A binder for this AraC effector-binding domain-containing protein, from the Terrabacteria group, had to cover a site rich in aromatic rings and prolines while accommodating the charged and polar groups scattered among them. All structures and outcomes described here were computed, and none was measured.

Target sequence: MTVVTVKFVEPTPTAVVAAVATWAEFPKMWGPMLDSVWSFLRGDAPVGLYKRGHNIMLYKDDVPNVEVGVEVSGSFEPAGHVVASTLPGGLVATASHTGPIAQIGNTHQAVCEWSQANGYRMAGPRWEIYGDPDPSTNHFDVGVFWALVAP

Starting design, a 72-residue minibinder: MDKGFEEFLNNSEGKATIRLWILFPYYKRNGVSKEAFKKLFIQLIKDLKKEDPDIDVEELYELLEEILEYYD

In silico complex, binder last:
Amino acid sequence: MTVVTVKFVEPTPTAVVAAVATWAEFPKMWGPMLDSVWSFLRGDAPVGLYKRGHNIMLYKDDVPNVEVGVEVSGSFEPAGHVVASTLPGGLVATASHTGPIAQIGNTHQAVCEWSQANGYRMAGPRWEIYGDPDPSTNHFDVGVFWALVAP
Amino acid sequence: MDKGFEEFLNNSEGKATIRLWILFPYYKRNGVSKEAFKKLFIQLIKDLKKEDPDIDVEELYELLEEILEYYD
């Protein structure tokens, strides 16, 4: 059973590559986008920018306009295609996905269905925050977030 | 929910790549040797191919080589 929670969140600083994609192209795009961010974080990034940040995928709309990257501790100057950005703040519906990654769509669907059943409207942006794996199983939690239209 | 987004979320190749990228920072942070990580990553690629025969394993092996250049 997926537990959906509504709460206010603060904007989260990120280091990302942003793109306008199609759903057909995006499966092959996001890997290289994430690699670019990690290359920056391992090399040219200010000391301490990445501390315990998680990988994120942000879908800003249904085009989609996307951002792929890592949570960071603050702002920085752009480096090549890597730019400072944020995960949205404000009212969100959120759930934790603890099953196989192949089933993450079920969690997204559950958030949308619960939100509608409880009178909320989705604002468009939604994102995933990838937690650390359990060393014994390589199982890990993914935080699923959907921005809600403010009342 | 948007049909394109739903279809993307069900794409097994995309999810395999997410899994591999999520594991890299974890193994680096926990002191896993470069050689041990390489063996684990290769085993993950083989396991993913069994689950989804259409996966482009060459792309994943290329990614592994790039990650290993930055491992230390």

The binder met the target mainly through its first two helices. Each round applied one or two swaps to the running best, initially the starting design.

Round 1 paired N11D with Y26F. Binder N11 grazed target P27 from a loop, and Y26, in helix 2, rested on target P133. Predicted affinity showed no departure from the running best, and neither swap was kept. The aspartate remained peripheral, while the phenylalanine lay against target D132 and P133.

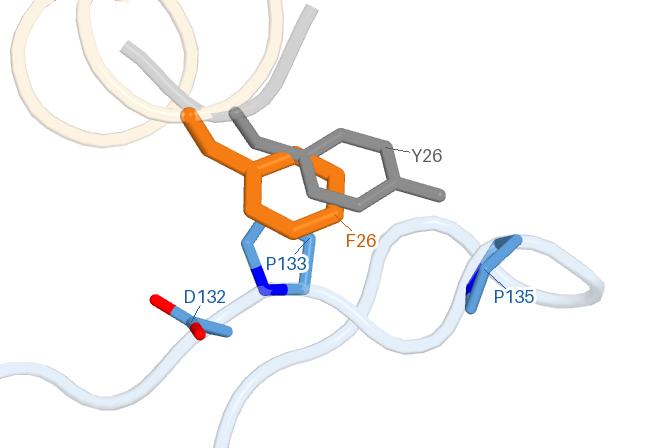
Y26F beside target D132, P133 and P135, with the old side chain gray, the new one orange and target residues blue. Throughout, dashed lines are the polar contacts of just the one model drawn; only those that persist from model to model count as bonds in the text.

Round 2 tried Y26F alone, removing the hydroxyl from the ring on target P133. The variant showed unchanged predicted binding and was dropped. The new ring touched target D132, P133 and P135, suggesting that this proline-rich loop had little use for the hydroxyl.

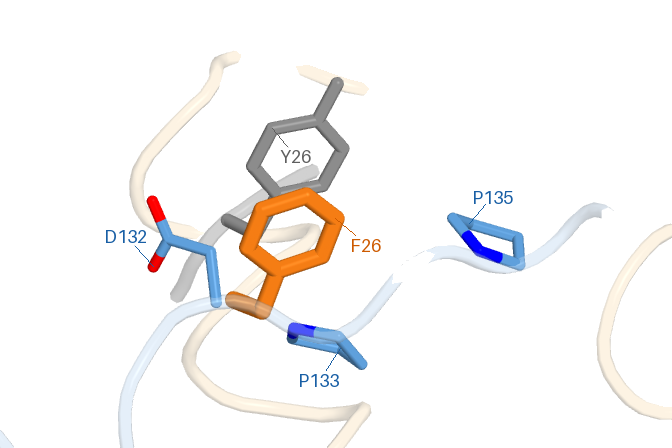
Y26F with target D132, P133 and P135.

Round 3 combined F8T and F24K. Binder F8, in helix 1, nestled among target W23, F26, P27 and Y59, whereas F24 only brushed target R42. With these swaps, predicted binding weakened sharply, and they were discarded. No reliable pose emerged. Threonine may have been too small for the aromatic cluster, but the lysine could also have been repelled by the arginine or unsettled the fold.

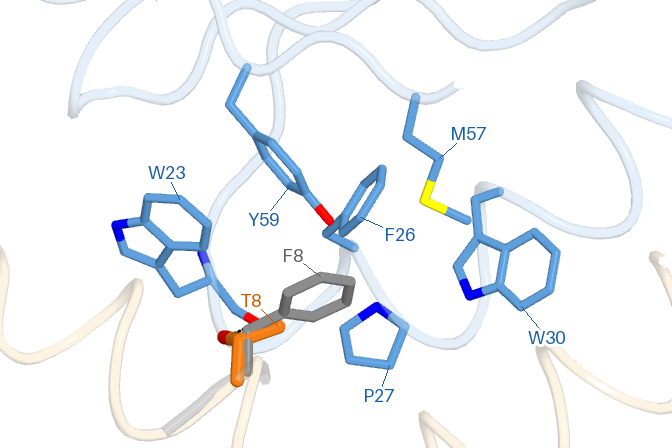
F8T with target W23, F26, P27 and Y59.

Round 4 made T17F and Y70D. Binder T17, in helix 2, touched target W30, and Y70, in helix 4, skimmed target R42. The pair was predicted to be binding-neutral and was set aside. The phenylalanine reached target K28 as well as W30, while the aspartate found no lasting partner.

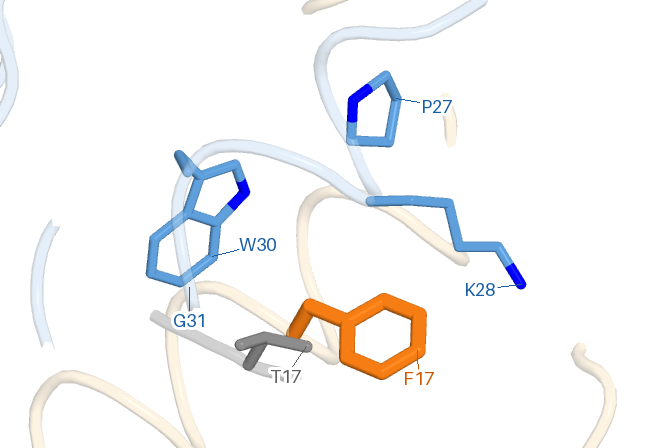
T17F with target P27, K28, W30 and G31.

Round 5 tested K15R, at a helix 2 lysine that lay against target A102 and hydrogen-bonded to its backbone. Modelled affinity stayed level, so lysine was retained. Arginine made the same contacts, and either long, positive side chain apparently served.

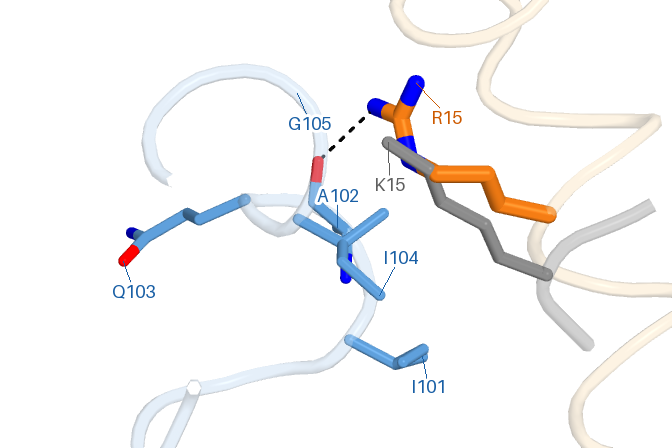
K15R with target I101, A102 and I104.

Round 6 joined F5V to L23M. Binder F5, in helix 1, sat among target W23, Y59, H108, R126 and W146, and L23, in helix 2, touched target P133. The variant showed far poorer predicted binding and was dropped. It could not be placed on the target with confidence. Valine probably left the aromatic pocket underfilled, although the methionine's share was not isolated.

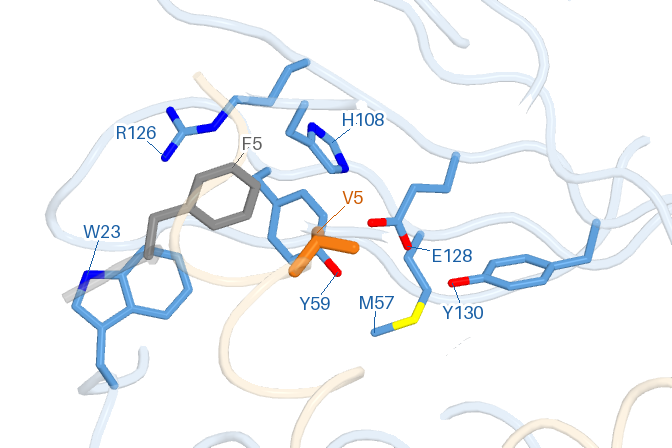
F5V, laid onto the earlier design's pose, with target W23, Y59, H108 and R126.

Round 7 introduced I22L and P25F in helix 2, where I22 contacted target Y130 and F140 and P25 contacted target W38. With both, predicted binding improved greatly, and this became the running best. Leucine added target W30 and N55, phenylalanine added target L34 and D35, and binder R19 gained hydrogen bonds to the target's T137–H139 loop. Fuller hydrophobic packing was a likely cause, perhaps aided by removing a proline from the helix, though the credit could not be divided.

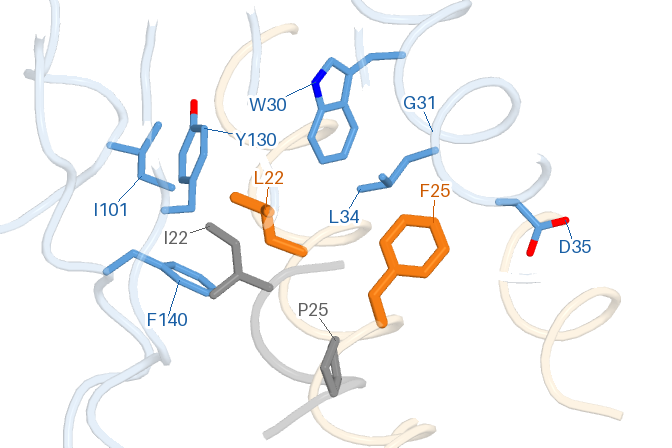
I22L and P25F with target W30, L34, D35, Y130 and F140.

Round 8 tried L22I and F25L at the same positions, which spanned the target from W30 and N55 to W38. The pair hindered predicted binding and was rejected. Isoleucine lost target N55, leucine lost target W38, and binder R19 gave up its loop hydrogen bonds. Since proline did not return, the decline suggested that side-chain shape and reach mattered here.

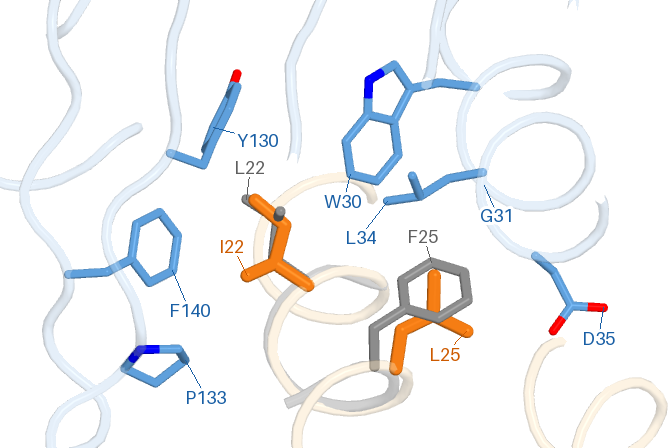
L22I and F25L with target W30, L34, D35, Y130 and F140.

Round 9 made R19Q and L40F. Binder R19 touched target I101 and hydrogen-bonded to T137, N138 and H139, while L40, in helix 3, grazed target N138. Predicted affinity did not shift, and neither swap was adopted. Glutamine bonded to the backbone of target I101 and N138, possibly compensating for the arginine, and the phenylalanine settled against N138. Binder Y27 lost its hydrogen bond to that asparagine.

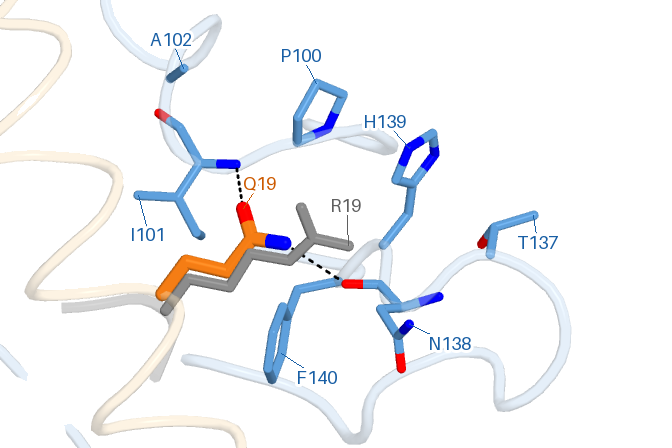
R19Q with target I101, T137, N138, H139 and F140.

Round 10 tested L9V, at a helix 1 residue lying on target G105 and H108. The variant showed much the same predicted binding and was not kept. Valine reached both partners, so a shorter hydrophobic group seemed sufficient.

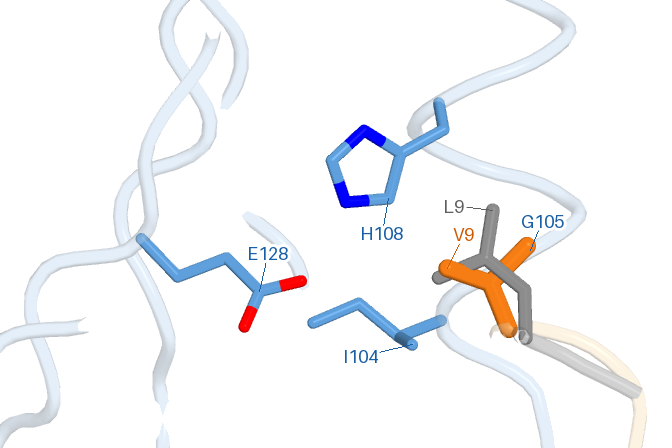
L9V with target I104, G105 and H108.

Round 11 combined L22N and F25L. Binder L22 lay among target W30, N55, Y130 and F140, and F25 covered target L34, D35 and W38. With these swaps, predicted binding fell steeply, and both were discarded. Asparagine hydrogen-bonded to target N55 but lost W30, and leucine kept only W38. This variant differed from round 8's only at position 22, suggesting that one hydrogen bond could not repay burying an amide among aromatic rings.

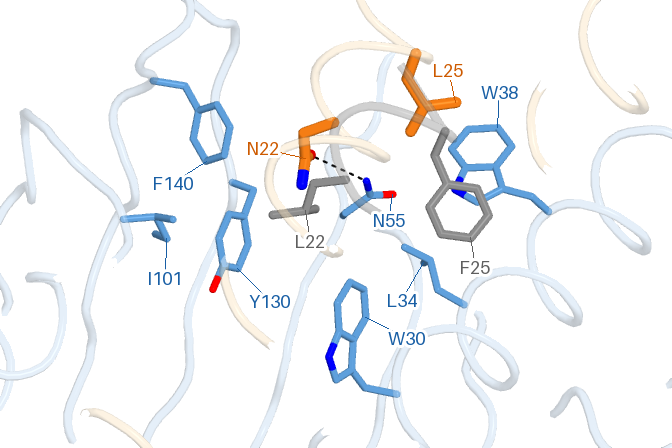
L22N and F25L with target W30, L34, W38, N55 and Y130.

Round 12 paired L22F, in that same pocket, with Y27N, at a helix 2 tyrosine hydrogen-bonded to target N138. The pair was predicted to hinder binding severely and was dropped. Phenylalanine extended to target L34 and M57, while the asparagine made no stable contact. The ring may have crowded the pocket, or the tyrosine may have been missed, although its hydrogen bond had vanished without net cost in round 9.

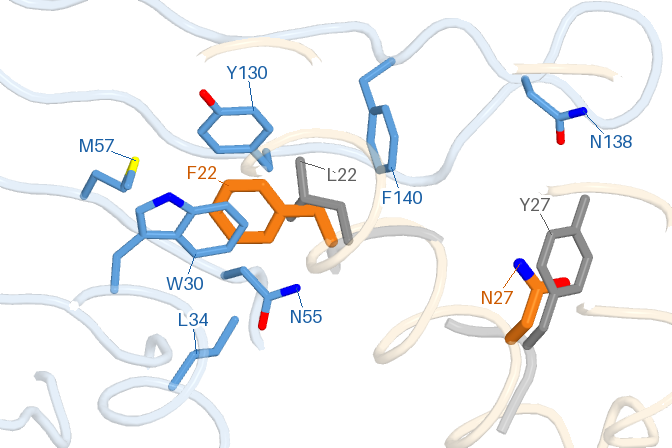
L22F and Y27N with target W30, L34, M57, N138 and F140.

Round 13 made D2Q and L40M. Binder D2, in the opening loop, sat near the like charge of target D62, and L40 made only glancing contact with target N138. Computed affinity matched the running best, which stayed in place. Glutamine removed the repulsion and hydrogen-bonded to target W23, while methionine had no regular partner. The charge clash may have mattered little at a flexible chain end.

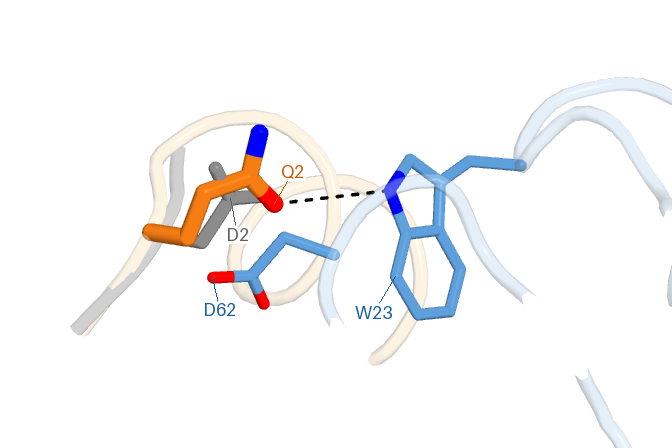
D2Q with target W23 and D62.

Round 14 introduced G14I and L44E. Binder G14, early in helix 2, scarcely met target P27, and L44, in helix 3, had no consistent target contact. The variant showed better predicted binding and became the running best. Isoleucine packed against target P27, glutamate hydrogen-bonded to target N138, and binder R29 formed a salt bridge with target D132. Covering the proline and satisfying the amide were both plausible contributions.

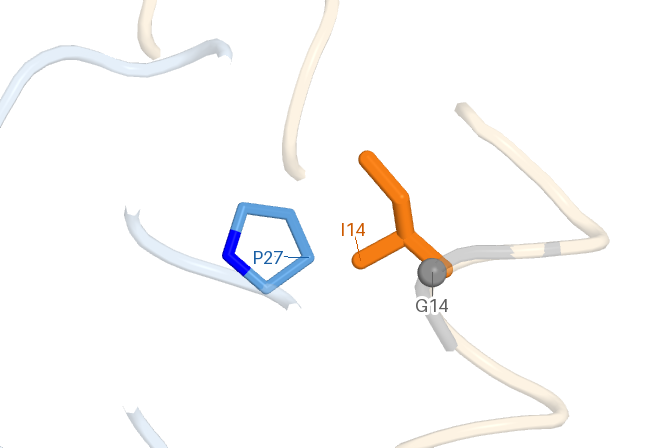
G14I with target P27.

Round 15 tested I14L, at the isoleucine now resting on target P27. With leucine, predicted binding weakened greatly, so isoleucine stayed. Leucine still touched the proline, and elsewhere binder K15 lost target I104 while I18 gained target I101. These small shifts did not explain so large a drop, though the different branching may have fitted poorly.

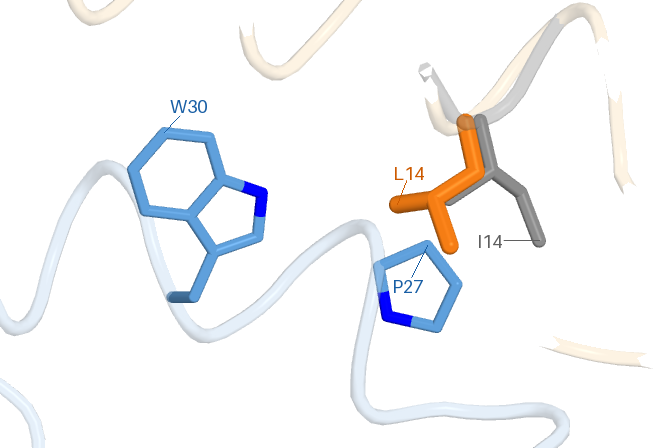
I14L with target P27 and W30.

Round 16 tried F37I, at a helix 3 residue with no sustained target contact. For this binder, the swap helped predicted binding and was carried forward. Isoleucine also stayed clear of the target, but binder I18 and R19 came to rest on target I101. The effect was presumably indirect, perhaps a repacking within the binder that adjusted helix 2.

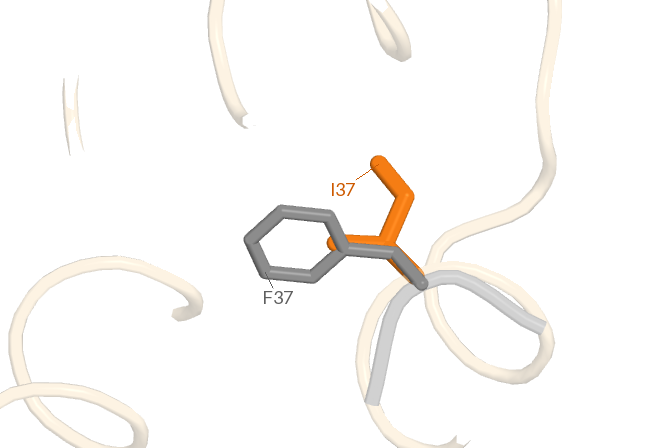
F37I, with no target residue near enough to be drawn.

Round 17 combined I14G and K15Y. Binder I14 touched target P27, and K15 lay along target I101, A102 and I104. Predicted affinity declined from the running best, and neither swap was kept. Tyrosine preserved the lysine's partners, but glycine barely reached the proline, and binder I18 and Y70 lost target I101 and P32, respectively. Uncovering the proline was a plausible cause, though the tyrosine could not be excluded.

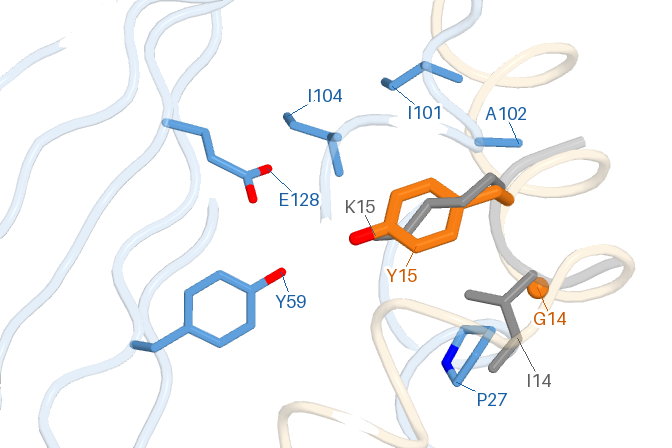
I14G and K15Y with target P27, I101, A102 and I104.

Round 18 tested R19Y, where the arginine touched target I101 and hydrogen-bonded to the T137 backbone. The variant showed unchanged predicted binding, and arginine was retained. Tyrosine lay against target I101, N138 and F140, apparently trading the hydrogen bond for packing of similar worth.

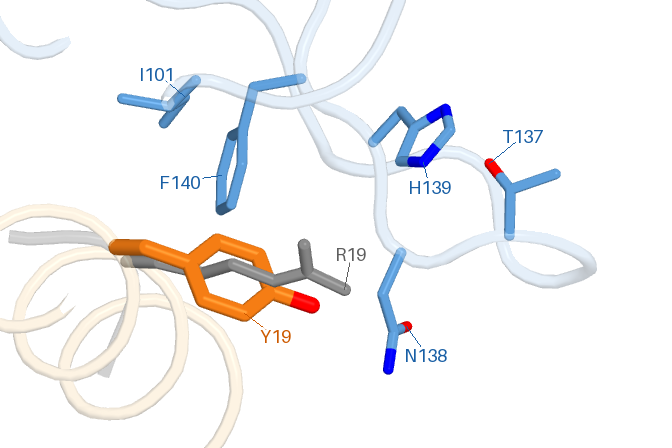
R19Y with target I101, T137, N138 and F140.

The best design overall came from round 16 and carried G14I, I22L, P25F, F37I and L44E. Its interface was modelled with confidence, and its predicted binding was far better than the starting design's.

Final design: MDKGFEEFLNNSEIKATIRLWLLFFYYKRNGVSKEAIKKLFIQEIKDLKKEDPDIDVEELYELLEEILEYYD

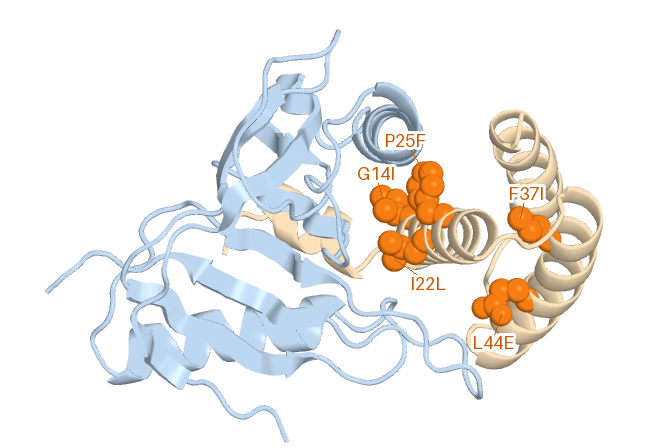
The whole final complex, with the target pale blue, the binder pale orange and side chains that differ from the start as orange spheres.

The predictions favored a hydrophobic interface with carefully matched shapes. In helix 1, that meant keeping binder F5 and F8 against the aromatic cluster around target W23 and Y59. In helix 2, it meant leucine at 22 among target W30, Y130 and F140, phenylalanine at 25 across target L34 to W38, and isoleucine at 14 on target P27. In helix 3, the favored design had glutamate at 44 facing target N138, and isoleucine at 37 away from the interface. Apart from I14 and I37, these preferences rested largely on paired swaps.

Binder positions 2, 9, 19, 26 and 40 tolerated the alternatives tried, and 15 accepted arginine. The predictions argued against leucine at 14 and a polar group at 22, and less directly against a bulky ring at 22 or smaller side chains at 5, 8 and 25. Extra contacts or hydrogen bonds alone did not reliably improve predicted binding.